The target was Ala-tRNA(Pro) deacylase from Hyphomicrobiales, possibly a single domain of the protein.

Target sequence: MPHTPDTLLAFLAQNDISGTTYEHPPVHTVAESQALRGDIPGAHTKNLFLRDGKKTYFLLTLAEDTPVNLKALRGPLGAKGSLSFASPEALMEHLGILPGSVSLLALANDTEGRVRFAIDAALMRADFVGCHPLTNARTTVLTPEALRAFFRLTGHDAVEVEIPPAGEA

Starting minibinder sequence: SRRDAALAHLTPAQRRRVLRALARHPRLARHFDRAVRRDNGVQIEINDHGSVVIFMDDDDVSFELVLYNGVVYLDQ

Predicted complex (target, then binder):
């Protein structure tokens, strides 16, 4: 059964994975209010759920300012053929979530280890990393040490990748 | 429409802002429309700041559009 935000947070606590969870209003583009951007510590992330030509699925967590280039990601990910975004159906099947709240914490739903996981090495050098706990209305802040424990707990050996800056060969 | 399908999980307010941004930026709109014609050529997320982020893959060219405070930022 896929986790809910509450069962995921309980799962983390039960397994001694320390994190601080901040609640905020559901995320939307009501840009008139600057107060909706409270100061949540930690490096901000963006997450891509990808598929290669052999239908291998990848979850890739990047620092917010790391450029996205699917062609350049083939090598670091070990992808076979072209990378593309996976469908919303595949996202639900493998990670038990809808678009809009993809995060590395969804690996708790990949109990069969079907998804390969890669993470921006820059994030593993940060003091804290911010992740959605299966809802975009909350952010859970974890250290890299806690993240490694989470990856081991969920049976995913994270590949730490160095992503070239935009415009470099 | 293909645009409607790609944006289906956004709130009405988020969808309106994306559509306005596309209307104001014809070259971006062409890239978006080509990407949505491909199976799974876009991924749309909401970042930790509450901004809508659109990852687009248009046949060997990837774009990231970020809508922050009503302003569009394009990143390649």
């Amino acid at each position: 059964m896929p986790h809910t935000p509450d069962t995921l947070l309980a799962f983390l606590a039960q397994n001694d994975i320390s994190g601080t969870t901040y609640e905020h209003p559901p995320v939307h583009t009501v840009a008139e209010s600057q107060a909706l951007r409270g100061d949540i510590p930690g490096a901000h992330t963006k997450n891509l759920f990808l598929r290669d030509g052999k239908k291998t699925y990848f979850l890739l967590t990047l620092a917010e300012d790391t450029p996205v280039n699917l062609k350049a990601l083939r090598g670091p990910l070990g992808a076979k053929g072209s990378l593309s975004f996976a469908s919303p159906e595949a996202l639900m099947e493998h990670l038990g979530i809808l678009p809009g709240s993809v995060s590395l914490l969804a690996l708790a739903n990949d109990t069969e280890g079907r998804v390969r996981f890669a993470i921006d090495a820059a994030l593993m050098r940060a003091d804290f990393v911010g992740c959605h706990p299966l809802t975009n209305a909350r952010t859970t802040v974890l250290t890299p040490e806690a993240l490694r424990a989470f990856f081991r707990l969920t049976g995913h050996d994270a590949v730490e990748v160095e992503i070239p800056p935009a415009g470099e060969a | 429409s293909r645009r409607d399908a790609a944006l289906a999980h956004l709130t009405p307010a988020q969808r309106r802002r994306v559509l306005r941004a596309l209307a104001r930026h014809p070259r971006l709109a062409r890239h978006f429309d080509r990407a949505v014609r491909r199976d799974n050529g876009v991924q749309i997320e909401i970042n930790d700041h509450g901004s809508v982020v659109i990852f687009m893959d248009d046949d060997d060219v990837s774009f990231e559009l970020v809508l922050y405070n009503g302003v569009v930022y394009l990143d390649q």

All structures and binding outcomes described here were computed, not measured.

The first step introduced Gln14→His into the starting binder, and predicted affinity was essentially unchanged. The starting design could not be placed on the target with confidence, and in the variant His14, in the binder's second helix, formed no consistent contact with it. The starting design remained the parent.

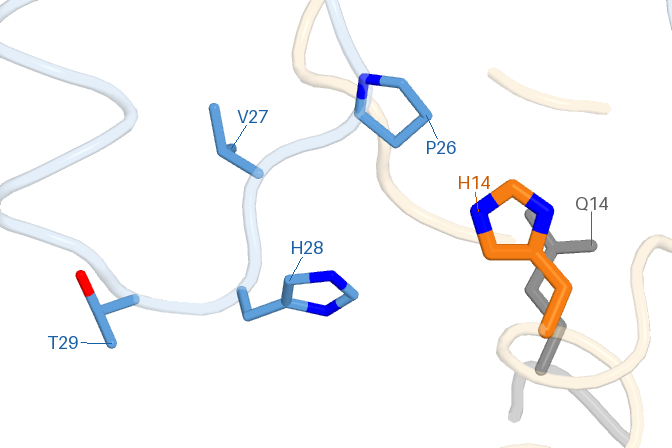
Gln14→His near target Pro26, Val27, His28 and Thr29, with the old side chain in gray, the new one in orange and target residues in blue. Here and below, any dashes link polar atoms that lie close in one sampled model; a bond that most other predictions lack is treated as absent in the text.

The next step combined Phe55→Asp and Glu64→Asp, and the predicted effect was negative. The first mutation replaced an aromatic ring in the binder's second strand with a small charged group, and the second shortened an acidic side chain in its third strand. Neither parent nor variant had a reliable binding mode, so contacts could not explain the difference. Both mutations were discarded.

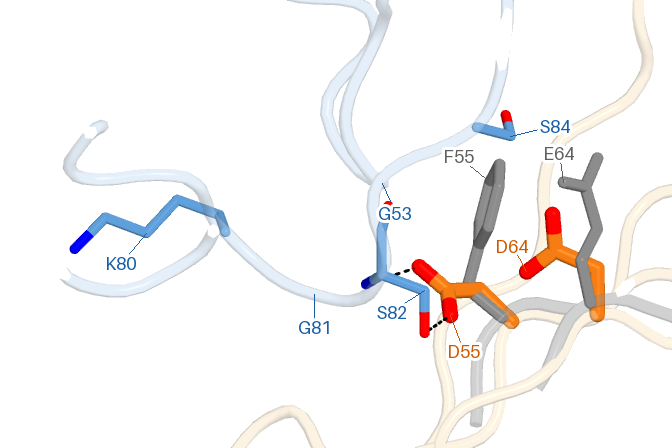
Phe55→Asp and Glu64→Asp, with the old binder laid onto the new pose, near target Gly53, Lys80, Gly81, Ser82 and Ser84.

With Ser51→Phe, the design ranked worse than the parent. The mutation put a large hydrophobic ring in place of a small polar group in the second strand. The binder's position on the target stayed uncertain, leaving no structural explanation, and Ser51 was retained.

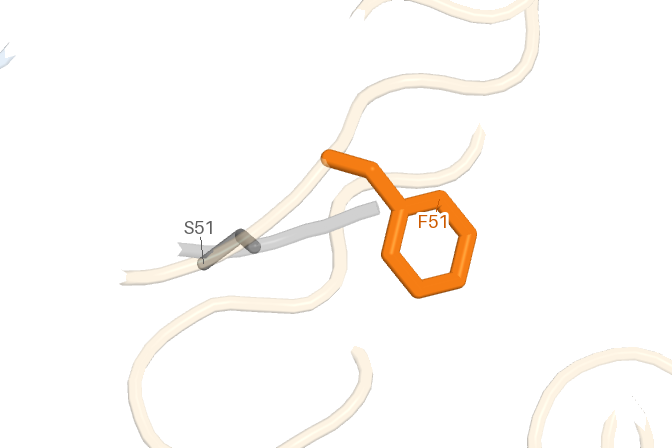
Ser51→Phe, with the old binder laid onto the new pose and no target residue close enough to be drawn.

Asp48→Trp and Phe55→Tyr were introduced together and were predicted to improve binding. The binder now adopted a defined pose. Trp48, in a binder loop, rested against target Arg37 and His44 and hydrogen-bonded to target Glu64. An indole suits such a site because its flat face can lie against arginine and histidine while its NH donates to a carboxylate, which the original aspartate would tend to repel.

Binder Tyr55 lay against target Lys46, Leu48, Val68 and Phe85, a largely nonpolar patch edged by a charge, and thus a plausible place for a ring with a polar tip. Neither mutation was tested alone, so the gain belonged to the pair. The double mutant became the parent.

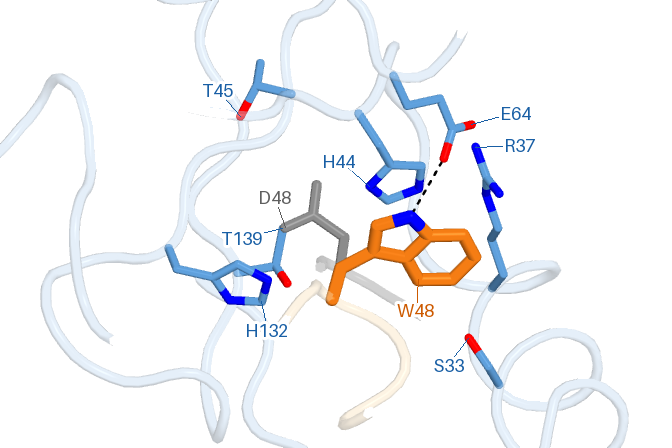
Asp48→Trp among target Ser33, Arg37, His44, Thr45, Glu64, His132 and Thr139.

His9→Tyr was computed to be favorable. In the parent, this binder loop residue touched target Pro99. Tyrosine kept that contact and also reached target Pro88 and Leu98. Aromatic rings pack well against proline and leucine, and the longer side chain probably covered more of this nonpolar surface. Tyr9 was carried forward.

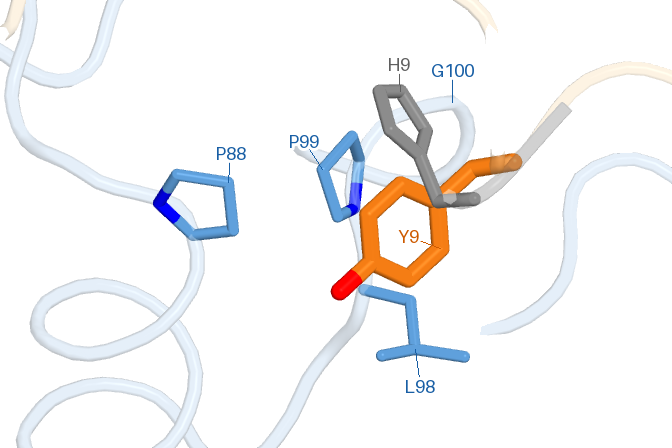
His9→Tyr beside target Pro88, Leu98, Pro99 and Gly100.

For Glu45→Leu together with Tyr55→Trp, predicted affinity was much lower, and no dependable pose remained. In the parent, Glu45 in the binder's first strand hydrogen-bonded to the backbone of target Gly100, Ser101 and Val102 and lay against Gly100 and Val102. Consecutive backbone NH groups in a loop can cradle a carboxylate, whereas a leucine side chain cannot accept hydrogen bonds. Tryptophan may also have been too bulky for the patch that held Tyr55. The two effects could not be separated, and the parent was kept.

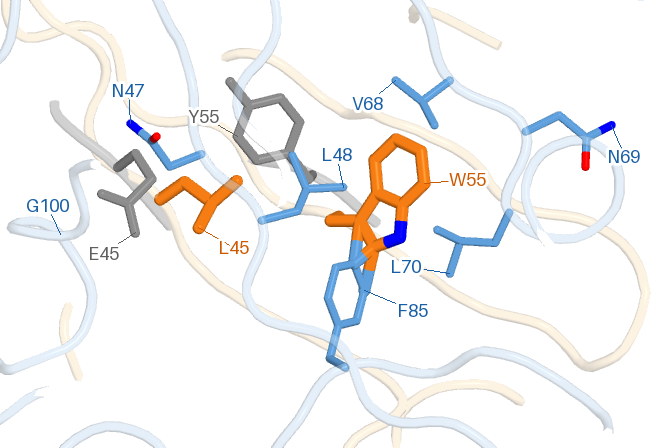
Tyr55→Trp and Glu45→Leu with target Asn47, Leu48, Val68, Asn69, Leu70, Phe85 and Gly100.

The following step paired Ala13→Asp with Glu45→His and was predicted to impair binding severely. The variant could not be positioned with confidence. Ala13, in the binder's second helix, had made no lasting contact with the target, which made the loss of Glu45 the likelier cause, although an effect of aspartate on the helix was not excluded. Histidine is polar, but it lacks the negative charge and paired oxygens that seemed to suit the target's Gly100–Val102 loop. Neither mutation was kept.

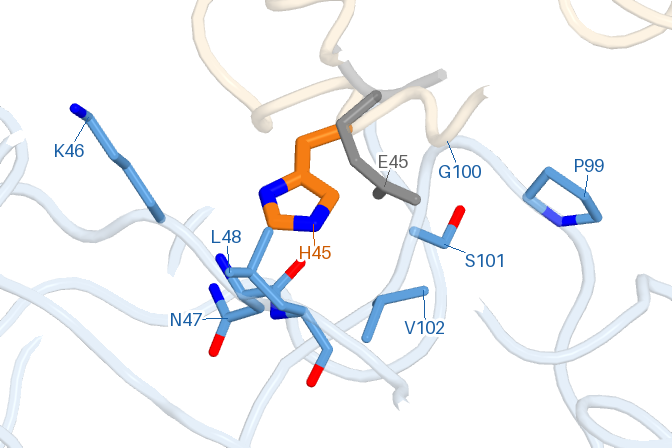
Glu45→His, with the variant laid onto the earlier design's pose, near target Lys46, Asn47, Leu48 and Pro99 through Val102.

The predicted effect of Asp57→Asn was positive. This residue in the binder's second strand sat against target Leu70 both before and after the mutation, so the contacts alone did not account for the gain. One possibility is that a neutral amide was less costly to shield from water beside a leucine than a charged carboxylate of similar shape. The Asn57 variant became the parent.

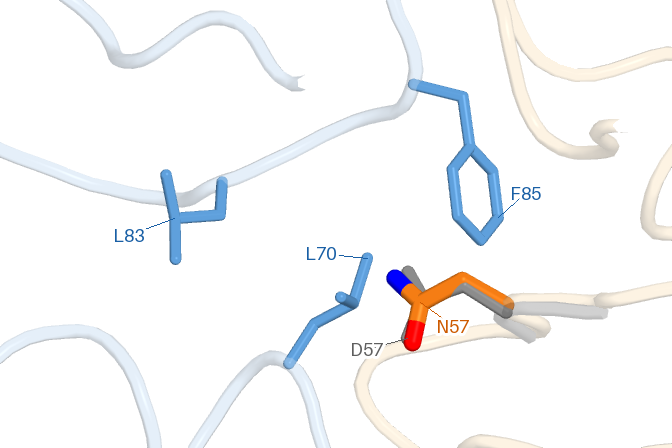
Asp57→Asn next to target Leu70, Leu83 and Phe85.

A step comprising Arg17→Tyr, Gly41→Ala, Glu45→Gln and Ile46→Val ranked far worse, and the pose became unreliable. In the parent, helical Arg17 had only grazed target Val27, and the loop residue Gly41 had only grazed target Phe85. The mutated first-strand residues were more deeply involved. Glu45 held the target's Gly100–Val102 loop, while Ile46 used its backbone to hydrogen-bond to the target's Gly100 backbone and to His132, and also contacted target Asn136. Glutamine preserves the shape of glutamate without its charge, so the result was consistent with a need for an anion at position 45, though the accompanying mutations prevented a firm conclusion. All were dropped.

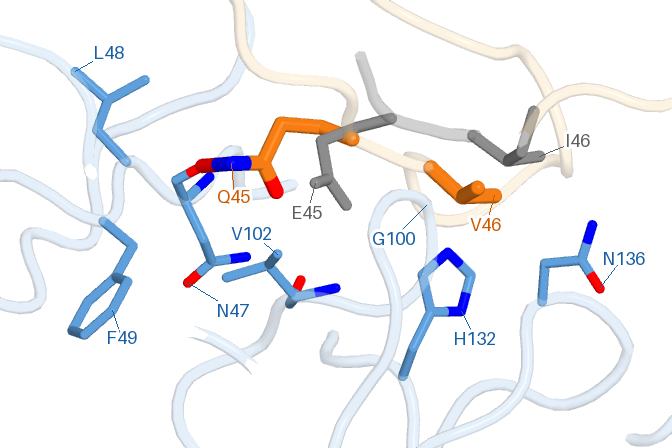
Glu45→Gln and Ile46→Val with target Asn47, Leu48, Phe49, Gly100, Val102, His132 and Asn136.

Gln43→Thr, Ile44→Leu, Asn57→Leu and Tyr68→Thr were jointly computed to be highly unfavorable. Gln43, in the binder's first strand, had hydrogen-bonded to the backbone of target Asn47 and Phe49 and lain against target Leu48 and Phe85. The shorter threonine kept only the Phe85 contact. Binder Ile44 had formed a main-chain hydrogen bond with target Gly100, whereas Leu44 touched target Pro99 instead. Leu57 added target Ser84 and Phe85 to the existing Leu70 contact. In the third strand, binder Tyr68 had brushed target Val30 and Ser33, and threonine brushed only Val30.

Unmutated residues shifted as well. Binder Glu45 lost its hydrogen bonds to target Gly100 and Ser101, and instead contacted target Lys46 and bonded to the backbone of target Asn47. Binder Ser62 gained a bond to the backbone of target Val68. The first strand appeared to have slipped from its original seat, a loss that the new contacts presumably could not offset. The parent was unchanged.

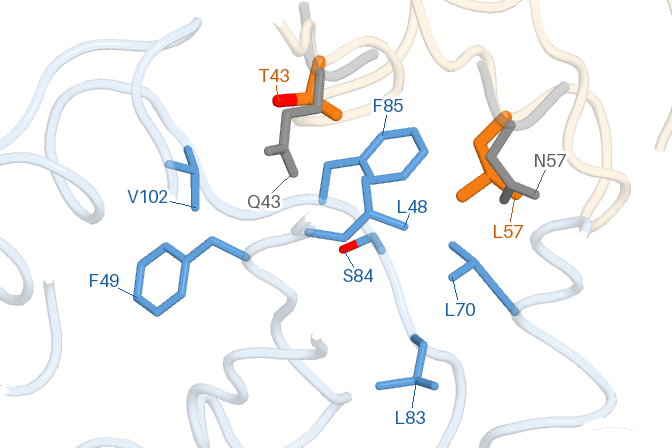
Gln43→Thr and Asn57→Leu with target Leu48, Phe49, Leu70, Leu83, Ser84, Phe85 and Val102.

Glu45→Tyr, made on its own, gave a much lower predicted affinity and left the binder without a trustworthy pose. This step showed that replacing Glu45 could be enough to disrupt the modelled interface. Leucine, histidine, glutamine and tyrosine differ widely in size and polarity, but none offers a carboxylate to the backbone of target Gly100, Ser101 and Val102, which was the simplest explanation common to all of these variants. Glu45 stayed in place.

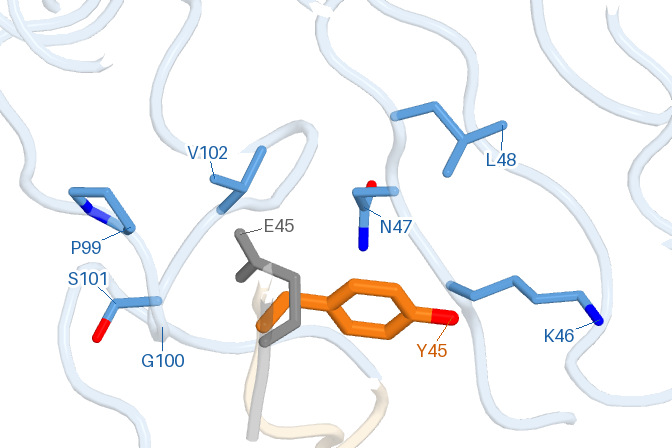
Glu45→Tyr, with the variant laid onto the earlier design's pose, near target Lys46, Asn47, Leu48 and Pro99 through Val102.

As a single mutation, Ile46→Val had a negative predicted effect. Valine preserved the binder's backbone hydrogen bond to target His132 and the contact with target Asn136, but the main-chain bond to target Gly100 was lost. Valine has the same backbone groups as isoleucine, so the loss was probably indirect, perhaps a small shift of the strand in this parent after removal of a methyl group. The mutation was not adopted at this step.

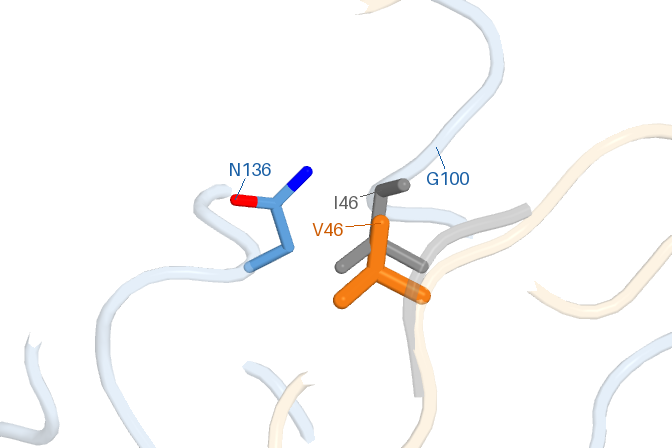
Ile46→Val near target Gly100 and Asn136.

The combination of Ile46→Val, Tyr55→Arg, Ser62→Gly and Val71→Ile was predicted to impair binding greatly, and the binder no longer docked in a well-defined way. Arginine removed the ring from the patch around target Leu48, Val68 and Phe85 and may have brought a positive charge close to target Lys46. Ser62, in the binder's third strand, had touched target Asn69 and hydrogen-bonded to the backbone of target Leu70. Glycine lacks that hydroxyl and also tends to destabilize strands. Val71, in the fourth strand, had no persistent target contact. Ile46→Val had already been unfavorable alone in this parent, but the further loss could not be assigned to any one mutation, and the set was discarded.

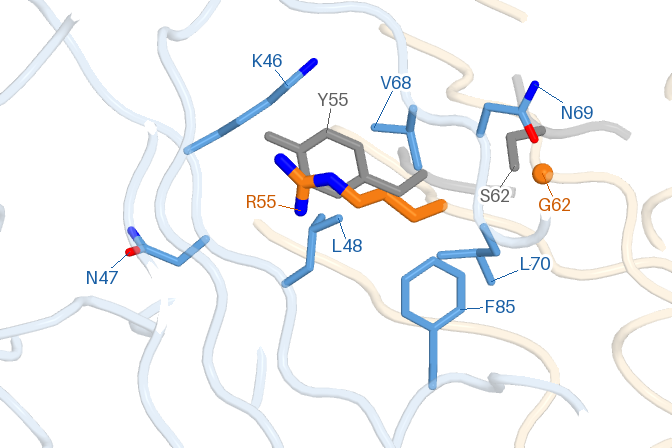
Tyr55→Arg and Ser62→Gly with target Lys46, Asn47, Leu48, Val68, Asn69, Leu70 and Phe85.

His49→Arg raised the predicted affinity. His49, in a binder loop, had hydrogen-bonded to target Ser33 and Arg37 and rested on Ser33, whereas Arg49 bonded to both residues through its backbone. Neighboring Trp48 gained a backbone hydrogen bond to target Arg37 and gave up its packing against that residue and target Leu36. The benefit may therefore have come from the loop settling differently against the target helix, since the arginine side chain found no evident partner. Arg49 was carried forward.

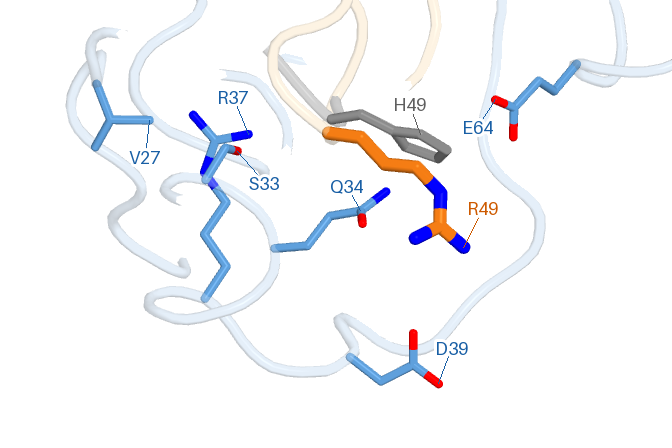
His49→Arg with target Val27, Ser33, Gln34, Arg37, Asp39 and Glu64.

With Asn40→Gly, Ile46→Val, Ser62→Thr and Asp75→Arg together, the design ranked better and replaced the parent. Gly40, in a binder loop, kept the main-chain hydrogen bond to target Phe85 but lost the packing that asparagine had made against target Phe85, Ala86 and Ser87. Val46 this time retained all the contacts of isoleucine, including the bond to target Gly100, which suggested that its effect depended on the surrounding sequence.

Thr62 preserved the hydrogen bond to the backbone of target Leu70 and packed against target Val68 instead of Asn69. Its branched side chain is also well suited to a strand. In the fourth strand, Asp75 had made only glancing contact with target Pro67, whereas Arg75 reached the backbone of target Glu64 with a hydrogen bond, despite approaching the positive charge of target Lys46. No individual mutation could be credited with the gain.

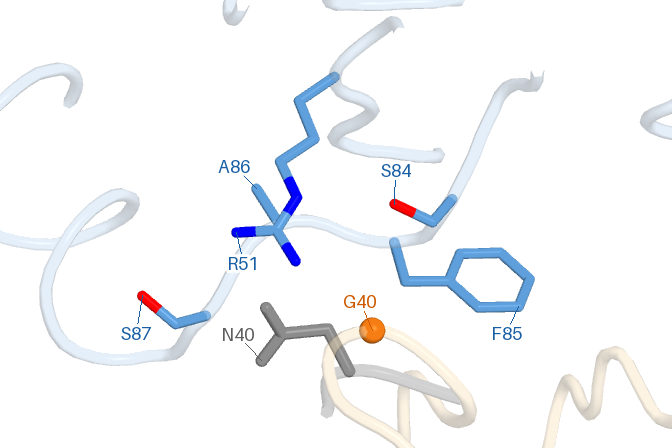
Asn40→Gly beside target Arg51, Ser84, Phe85, Ala86 and Ser87.

This variant was the best design overall. It ranked far better than the starting binder and had a confidently predicted interface. It carried His9→Tyr, Asn40→Gly, Ile46→Val, Asp48→Trp, His49→Arg, Phe55→Tyr, Asp57→Asn, Ser62→Thr and Asp75→Arg.

Final binder sequence: SRRDAALAYLTPAQRRRVLRALARHPRLARHFDRAVRRDGGVQIEVNWRGSVVIYMNDDDVTFELVLYNGVVYLRQ

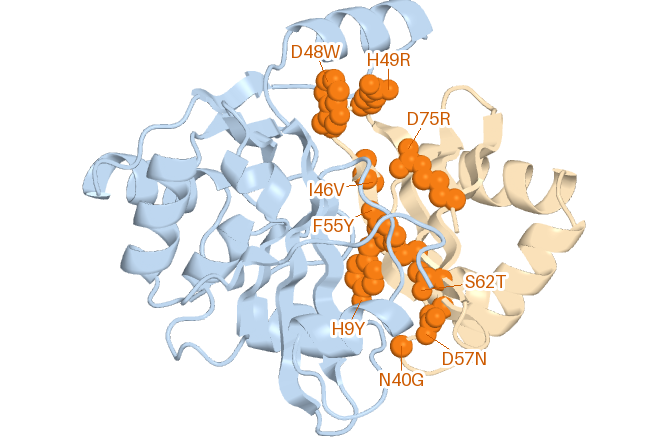
The whole final complex, with the target in pale blue, the binder in pale orange and side chains that differ from the start as orange spheres.

Taken together, the predictions favored a binder whose first strand lay along the target's Gly100–Val102 loop. Glutamate at binder position 45 was the clearest requirement, bonding to the backbone of that loop. Binder residues 44 and 46 paired with target Gly100 through their main chains, and the long amide side chain of Gln43 reached the backbone of target Asn47 and Phe49. Isoleucine was preferred at position 46 in the only direct comparison, although valine was accommodated in the final design.

Around this strand, the models favored aromatic binder residues: Tyr9 on target Pro88, Leu98 and Pro99, Trp48 against target Arg37, Ile40 and His44 with a hydrogen bond to target Glu64, and Tyr55 on target Lys46, Leu48, Val68 and Phe85. They also favored a neutral amide at binder position 57 beside target Leu70, and the best designs kept a hydroxyl at position 62 for the backbone of that residue. Arginine was preferred to histidine at position 49, even though it lay against the like-charged target Arg37 in the final model. There, binder Glu64 also formed a salt bridge with target Lys46, binder Tyr68 hydrogen-bonded to target Gln34, and binder Asn69 touched target Val30.

Above all, the predictions argued against removing the carboxylate at binder position 45. Shortening Gln43, replacing Tyr55 with a charged or bulkier residue, and removing the hydroxyl at position 62 also appeared risky, but these were tested only alongside other mutations.